A site made of short strands and an adjoining loop poses a mixed chemical problem: a binder must cover nonpolar side chains while accommodating the polar groups and backbone around them, which would otherwise hydrogen-bond to water. Here the site lay on Gem-associated protein 7 from Mucorineae, and the binder was an antibody Fv.

Target sequence: MNAAERQLRERYLDLWLQATQDKPHMTFYMHGHTQVKGVFCSTDSENNRFRVDQLASPLGLYERVTLRGTDIDRIEYSLKKE

Starting design: VH: QVQLTESGPGLVAPSQSLSITCTVSGFSLTSSNIHWVRQPPGKGLEWLVVIYGPGVKVYNSALKSRLSISKDNSKSQVFLKMNSLQTDDTAMYYCARSSTMDYWGQGTTLTVSS VL: DIELTQSPATLSVTPGDSVSLSCRASQSVSNYLHWYQQKSHESPRLLIKYASTLESGIPSRFSGSGSGTDFTLSINSVETEDFGMYFCQQVNSWPITFGGGTKLEIK

Folding the sequences together gives this model.
């Protein structure tokens, strides 16, 4: 394992650690073209599961949900607060 | 028995702000979601925003920078504010209940003109 | 944004005719599509929810079919009170979007 690979892994982990502290609103683009929005709470080290609060879809609001990472095509959220 | 009623200023000058109110009866805002939808004269419908019972909000991203929504559950009122009005914001503004939009208010007309 | 294309733009019929109105989505919306009627100077009225479920209080001459990208609203034996605008709406993805409408008018 080289230094460049270790640095990339550390940056990736830092990204998710910061997101876990910030509890940002995220948009999850699900397989099958469905889009949902919610408050990101946590994910595991391999992004297999995403814990999301107040998941909003056009069909309704779900208070607490665990999304499977394999069901997500793309995630968007803003790093800017102001 | 379920009823929604919009009220607003009618006529507003460009660059000003819109404030309109949806007053509801026959159900509780704590357990229902309210949508705002607009319709320019002779044209189709455009979804603007929803507020859910717990207060979660989702905006149409095309208008998000200019829109805000809030509510007062005890007064059974939902408030829509839109900033930086332009003439193409002229429309009928409706509030509607639930994900199926099964009940709509009668609408309130906004005209943006000098 | 999911675009809903309704056709025809205008449909001229005589009371008693049966008609079909089309709504085509730019990508799949599963069965998360609703149909509304809007008469002149009135707010929209929900007719069909989830592509095919008739809303309570709506006459049985209205029916909906389709899934994915192609949807149809059918009216058996049009009555004089049925003339007006008809809109489809998708609730599969944000933002919620509506079709441009079909005007049903008397021939």
């Amino acid at each position: 394992m080289n230094a460049a690979e270790r640095q990339l892994r550390e940056r990736y982990l830092d990204l998710w650690l910061q997101a876990t502290q910030d509890k940002p609103h995220m948009t999850f683009y699900m397989h099958g073209h469905t889009q949902v929005k919610g408050v990101f709470c946590s994910t595991d080290s391999e992004n297999n599961r995403f814990r999301v609060d107040q998941l909003a879809s056009p069909l309704g609001l779900y208070e607490r949900v665990t999304l499977r990472g394999t069901d997500i095509d793309r995630i968007e959220y803003s790093l800017k607060k102001e | 028995q379920v009823q929604l009623t919009e009220s607003g200023p009618g006529l507003v000058a460009p660059s000003q702000s819109l404030s309109i109110t949806c007053t509801v009866s026959g159900f509780s805002l704590t357990s229902s979601n309210i949508h705002w939808v607009r319709q320019p004269p002779g044209k189709g419908l455009e979804w603007l925003v929803v507020i859910y019972g717990p207060g979660v909000k989702v905006y149409n991203s095309a208008l998000k920078s200019r829109l805000s929504i809030s509510k007062d559950n005890s007064k059974s009122q939902v408030f829509l504010k839109m900033n930086s009005l332009q003439t193409d914001d002229t429309a009928m503004y409706y509030c509607a209940r639930s994900s199926t939009m099964d009940y709509w208010g009668q609408g309130t007309t906004l005209t943006v003109s000098s | 944004d999911i675009e809903l294309t309704q056709s025809p733009a205008t449909l001229s019929v005589t009371p008693g005719d049966s008609v079909s109105l089309s709504c085509r989505a730019s990508q799949s919306v599963s069965n998360y599509l609703h149909w509304y009627q809007q008469k002149s100077h009135e707010s929209p009225r929900l007719l069909i929810k989830y592509a095919s479920t008739l809303e309570s209080g709506i006459p049985s001459r209205f029916s909906g079919s389709g899934s994915g990208t192609d949807f149809t609203l059918s009216i058996n034996s049009v009555e004089t009170e049925d003339f007006g605008m008809y809109f489809c709406q998708q609730v599969n993805s944000w933002p919620i979007t509506f079709g441009g409408g079909t005007k049903l008018e008397i021939k």

Nothing was measured in a laboratory; all structures and outcomes were computed. The prefixes H: and L: mark the antibody's heavy and light chains, and unprefixed residues belong to the target. Numbering runs sequentially along each chain. Each trial was compared with the baseline, the best design up to that point.

The first trial combined H:p.Ser99Thr and L:p.Ser93Asn. H:Ser99 had rested against Leu59 and hydrogen-bonded to the backbone of Pro58 and Leu59, while L:Ser93 had bonded to that of His33. Predicted binding was essentially unchanged, and the pair was not kept. The new residues, both still small and polar, preserved these contacts except for the bond to Pro58.

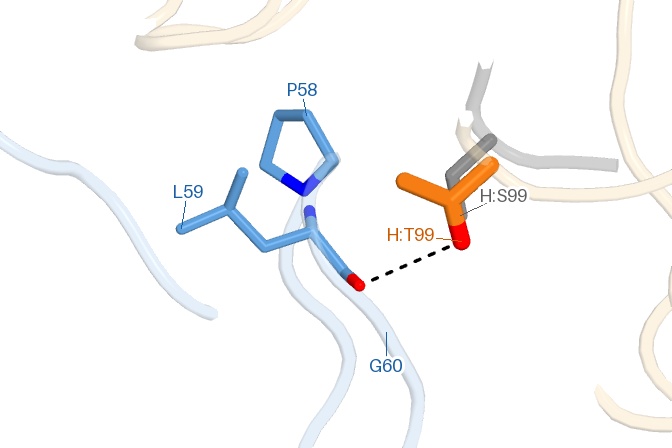
H:p.Ser99Thr beside Pro58, Leu59 and Gly60, with the old side chain gray, the new one orange and target residues blue. Each close-up shows one of several predicted models, with close polar atoms joined by dashes; the discussion ignores those that don't recur across predictions.

Next, H:p.Val56Phe enlarged a CDR-H2 residue that touched Gln54 and Leu61. The variant underperformed in silico and was dropped. It could not be placed reliably on the target, so no contacts were available to explain the result.

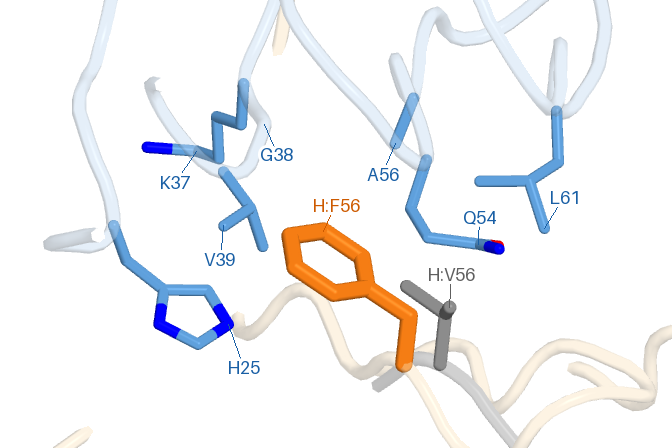
H:p.Val56Phe among target residues including His25, Lys37, Gln54 and Leu61.

In CDR-L2, L:p.Tyr50Phe removed the hydroxyl from a ring that only grazed Leu59. The model registered no real difference, and the baseline stood. Phenylalanine lay more fully against Leu59, apparently to little benefit.

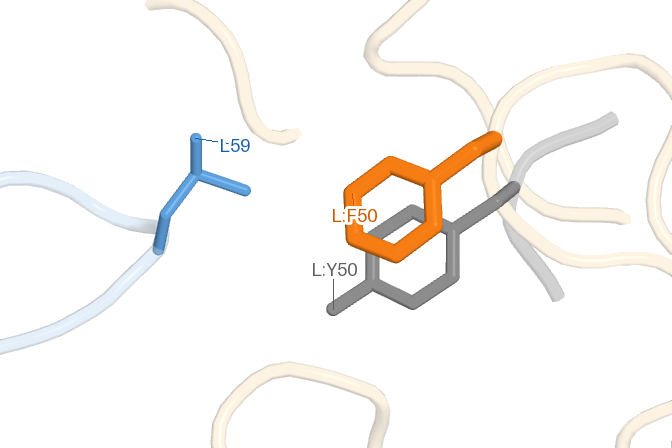
L:p.Tyr50Phe next to Leu59.

The same substitution in CDR-H2, H:p.Tyr52Phe, altered a residue that covered Ala56, Gly60 and Leu61 and hydrogen-bonded to the Ser57 backbone. Predicted binding improved, making this the new baseline. The ring kept its packing without the bond. Elsewhere, L:Gln27 gained a hydrogen bond to His33, and L:Ser93 and L:Trp94 gained bonds to the Gln35 backbone, while H:Ser99 lost its bond to Leu59. The hydroxyl may not have repaid the cost of shedding its water, although the distant adjustments could also have contributed.

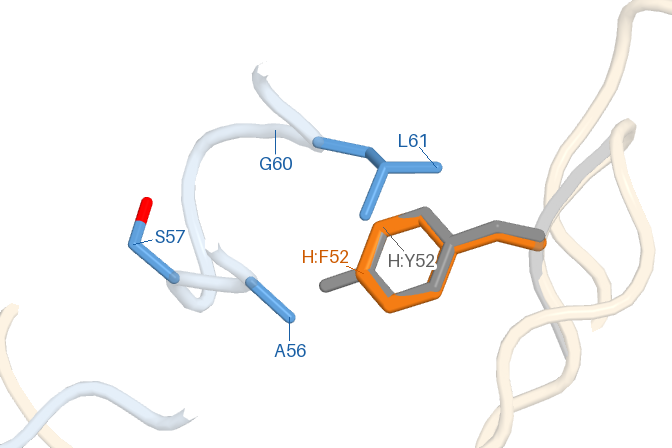
H:p.Tyr52Phe with Ala56, Ser57, Gly60 and Leu61.

On this background, H:p.Val56Phe again replaced the valine touching Gln54 and Leu61. By the model, the variant was less likely to bind, and it was discarded. The ring reached His25, Ala56 and Leu61 but not Gln54, and the backbone-to-backbone bond between L:Trp94 and Gln35 disappeared. In this pose, the extra bulk may have fitted only at a cost elsewhere.

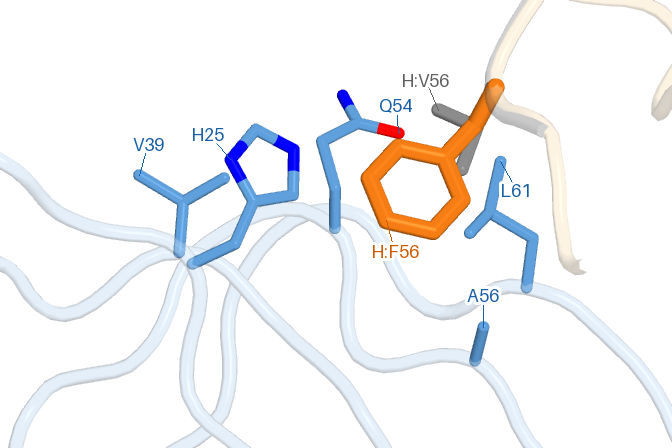
H:p.Val56Phe near His25, Val39, Gln54, Ala56 and Leu61.

The sixth trial joined H:p.Ser99Tyr, at a serine contacting Leu59, with L:p.Ser93Asp, at one touching Thr34 and bonded to the Gln35 backbone. The pair was expected to hurt and was not retained. Both residues held those contacts, and aspartate added packing against Gln35, but L:Gln27 lost its bond to His33, and L:Trp94 lost its Val36 contact and backbone-to-backbone bond. These disturbances may explain the decline, which could not be assigned to either change.

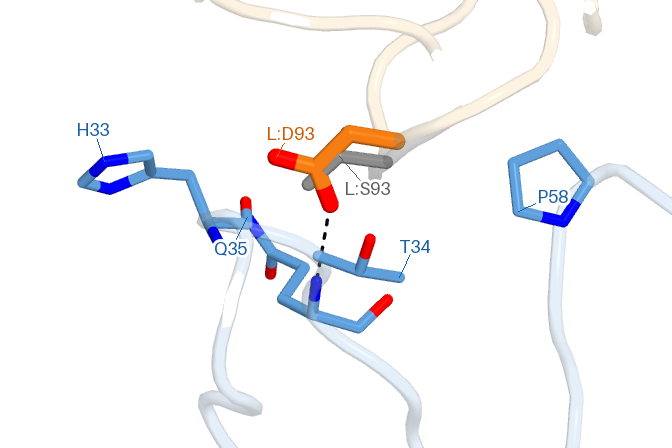
L:p.Ser93Asp alongside His33, Thr34, Gln35 and Pro58.

L:p.Val91Ile lengthened a CDR-L3 side chain that scarcely reached Pro58 and Leu59. It performed about as well in silico as the baseline, which stayed in place. Isoleucine settled against Leu59, a gain perhaps offset as L:Gln27 left His33 and L:Trp94 lost its backbone-to-backbone bond.

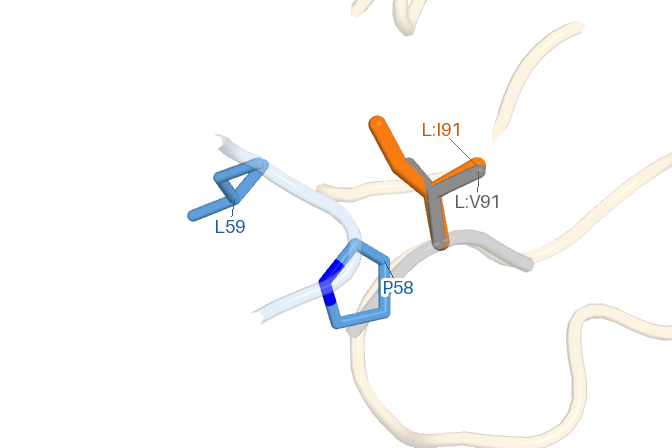
L:p.Val91Ile beside Pro58 and Leu59.

H:p.Pro54Tyr and L:p.Trp94Thr were then introduced together. The proline had touched Leu61; the tryptophan had spanned Gln35 to Lys37 on a strand and Ala56 to Pro58 on the loop, with hydrogen bonds to Gln35 and Ala56. Predicted binding was greatly reduced, and the pair was rejected. No dependable pose emerged. Loss of the broad indole ring was a plausible cause, but replacing the rigid proline could also have mattered.

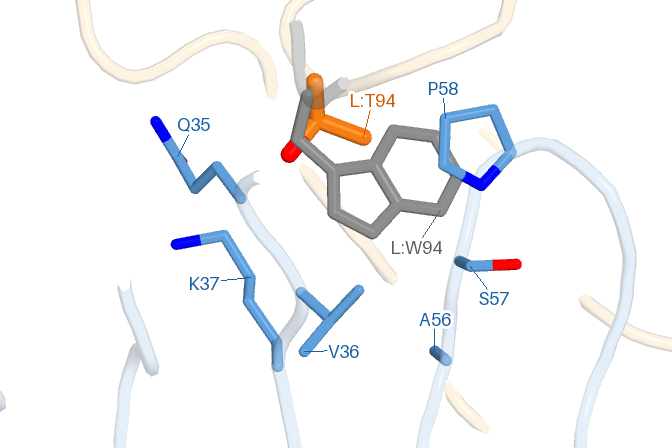
L:p.Trp94Thr laid onto the earlier design's pose, with Gln35 to Lys37 and Ala56 to Pro58.

L:p.Trp94Gln changed only that tryptophan between strand and loop. This variant underperformed severely in silico and was set aside. Its position on the target was uncertain, suggesting that a flexible amide, though able to hydrogen-bond, could not replace the indole's flat surface.

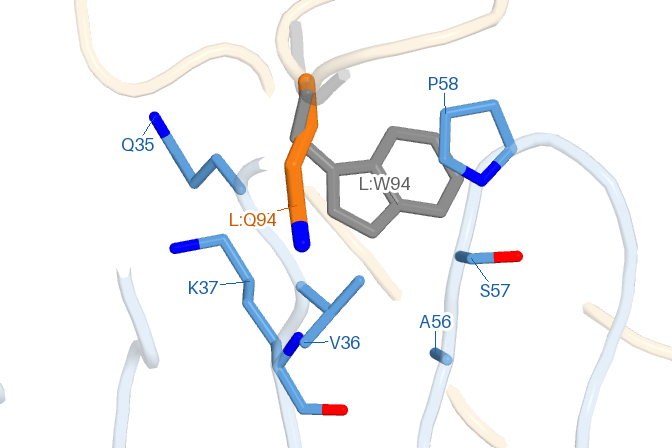
L:p.Trp94Gln overlaid on the earlier design's pose, near Gln35, Lys37, Ala56 and Pro58.

The tenth trial paired H:p.Phe52Ile, at the ring covering Ala56, Gly60 and Leu61, with L:p.Ser93Phe, at the serine contacting Thr34 and Gln35. The model found the result far less likely to bind, so neither change was kept. Without a credible pose, the loss of one ring could not be distinguished from possible crowding by the other.

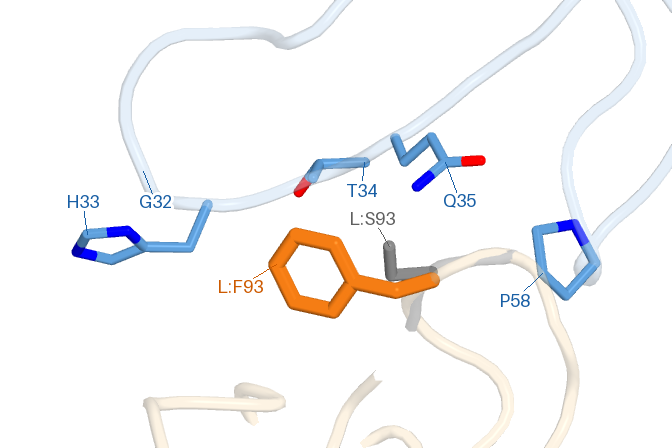
L:p.Ser93Phe laid onto the earlier design's pose, with Gly32 to Gln35 and Pro58.

H:p.Phe52Trp instead enlarged the ring over Ala56, Gly60 and Leu61. It was expected neither to help nor to hurt, and phenylalanine remained. Tryptophan covered the same residues, suggesting room for a larger aromatic group. H:Ser99 regained its bond to Leu59, while the light chain lost some contact with His33, Gln35 and Val36.

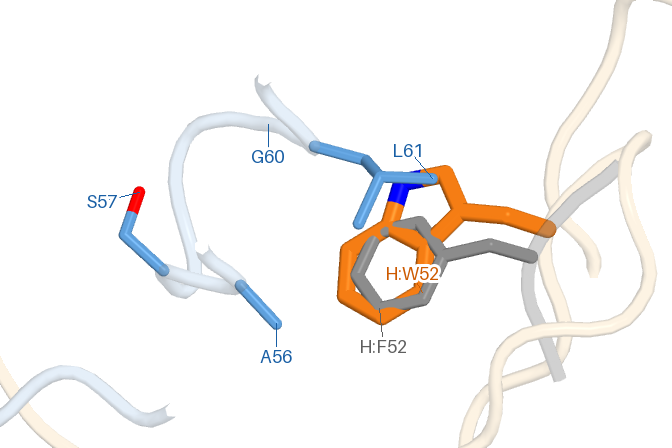
H:p.Phe52Trp with Ala56, Ser57, Gly60 and Leu61.

H:p.Val58Phe came with L:p.Gln27Thr. The CDR-H2 valine had touched only Lys37, and the CDR-L1 glutamine had packed against and bonded to His33. Together they outperformed the baseline in silico and were carried forward. H:Phe58 extended across Gln35, Val36, Lys37 and Ala56, whereas L:Thr27 made no lasting contact. The antibody also shifted: H:Val56 moved from Gln54 and Leu61 to Lys37 and Ala56, the H:Lys57 backbone bonded to Lys37, and L:Ser93 lost its bond to Gln35. Broader coverage of the strand was a likely explanation, though neither change was tested alone.

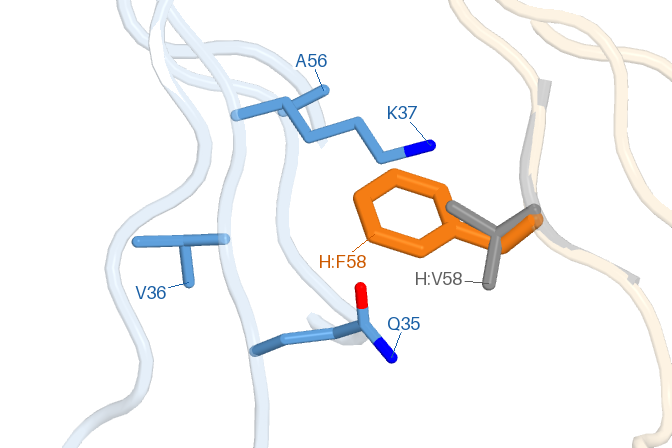
H:p.Val58Phe with Gln35, Val36, Lys37 and Ala56, the old binder laid onto the new pose.

L:p.Tyr32Trp and L:p.Ser93Tyr replaced a tyrosine lying against Leu59 and a serine that now just brushed Gly32, Thr34 and Pro58. Predicted binding was reduced, and the baseline was retained. Tryptophan still met Leu59, and the new tyrosine lay against His33 and Thr34, so the contacts did not explain the loss.

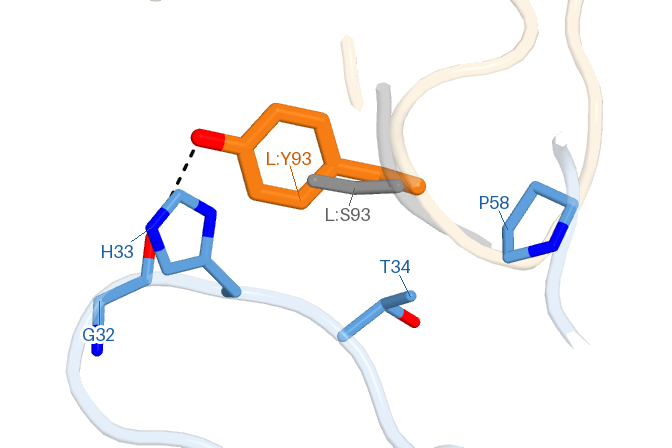
L:p.Ser93Tyr near Gly32, His33, Thr34 and Pro58.

Within CDR-L3, L:p.Asn92Met was combined with L:p.Trp94Ser. The asparagine had only skimmed Thr34 and Pro58, while the tryptophan had covered Gln35, Ser57 and Pro58 and hydrogen-bonded to Thr34 and Gln35. The pair was expected to hurt badly and was dropped. No trustworthy complex was obtained, as with the other replacements of L:Trp94, although methionine may have contributed.

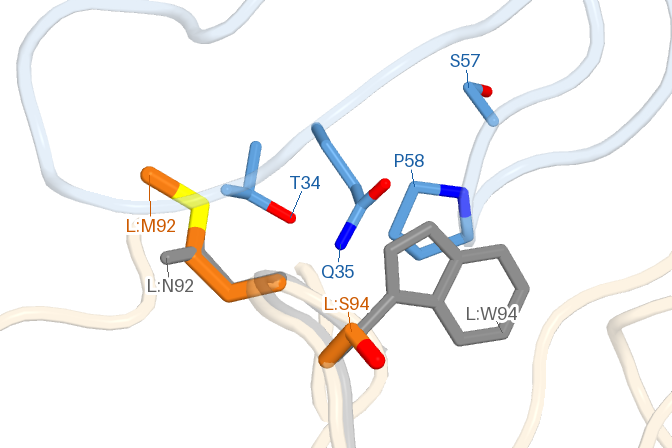
L:p.Trp94Ser and L:p.Asn92Met laid onto the earlier design's pose, with Thr34, Gln35, Ser57 and Pro58.

The fifteenth trial combined H:p.Val56Phe, at the valine now touching Lys37 and Ala56, with L:p.Tyr32His, at the tyrosine against Leu59. By the model, this design was more likely to bind, and it became the baseline. H:Phe56 kept the valine's partners and added His25, Gly38 and Gln54. L:His32 stayed on Leu59, while H:Ser99 lost a bond to that residue's backbone. The earlier shift may have made room for a ring previously predicted to hurt, but the histidine's contribution was not isolated.

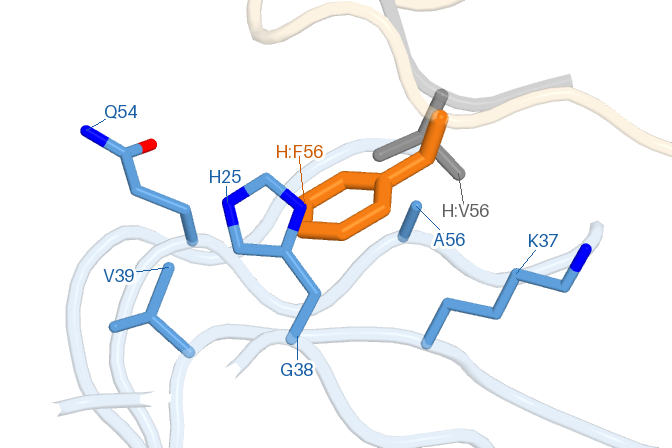
H:p.Val56Phe among His25, Lys37, Gly38, Val39, Gln54 and Ala56.

H:p.Phe52Leu put an aliphatic side chain in place of the ring over Ala56, Gly60 and Leu61. Predicted binding fell sharply, and phenylalanine was kept. The variant had no reliable pose. Since tyrosine and tryptophan had been accommodated and the isoleucine-containing variant had not, this patch probably needed a flat aromatic face as well as hydrophobicity.

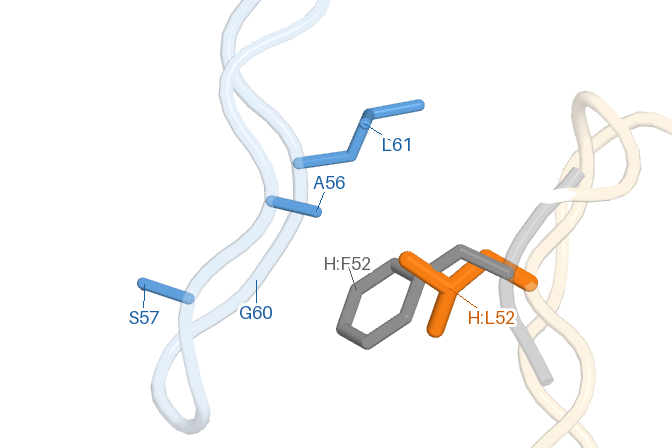
H:p.Phe52Leu beside Ala56, Ser57, Gly60 and Leu61.

The best design was therefore that of the fifteenth trial, carrying H:p.Tyr52Phe, H:p.Val56Phe, H:p.Val58Phe, L:p.Gln27Thr and L:p.Tyr32His. It far outperformed the starting antibody in silico, and its interface was predicted with confidence.

Final design: VH: QVQLTESGPGLVAPSQSLSITCTVSGFSLTSSNIHWVRQPPGKGLEWLVVIFGPGFKFYNSALKSRLSISKDNSKSQVFLKMNSLQTDDTAMYYCARSSTMDYWGQGTTLTVSS VL: DIELTQSPATLSVTPGDSVSLSCRASTSVSNHLHWYQQKSHESPRLLIKYASTLESGIPSRFSGSGSGTDFTLSINSVETEDFGMYFCQQVNSWPITFGGGTKLEIK

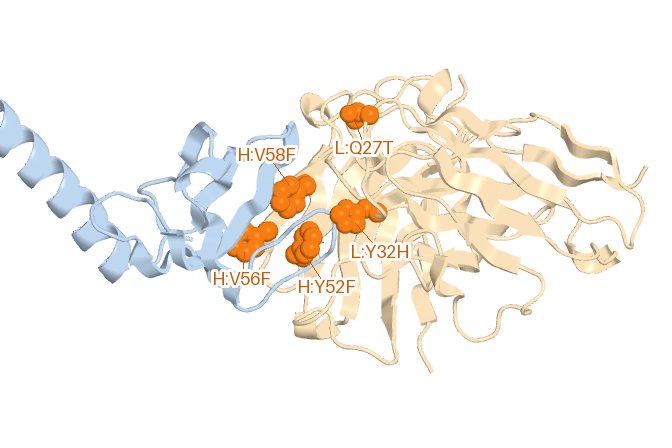
The final complex, with the target pale blue, the binder pale orange and side chains that differ from the start as orange spheres.

Overall, the predictions favored aromatic surfaces laid across the target's strand and loop. The clearest preferences were for tryptophan at L:94, bridging Gln35 to Ser57 and Pro58, and for a ring at H:52 over Ala56, Gly60 and Leu61, where phenylalanine surpassed tyrosine and matched tryptophan. Phenylalanines at H:58 and H:56 extended the packing around Lys37, although each was favored alongside another change, and the latter only after the pose had shifted. Small, polar H:Ser99 bonded to the loop backbone and flanked Leu59 together with the ring at L:32; further packing on that leucine brought no predicted gain. The predictions argued against nonaromatic residues at L:94 or H:52, against enlarging H:56 alone in the earlier pose and, less certainly because those changes were paired, against aromatic or acidic residues at L:93.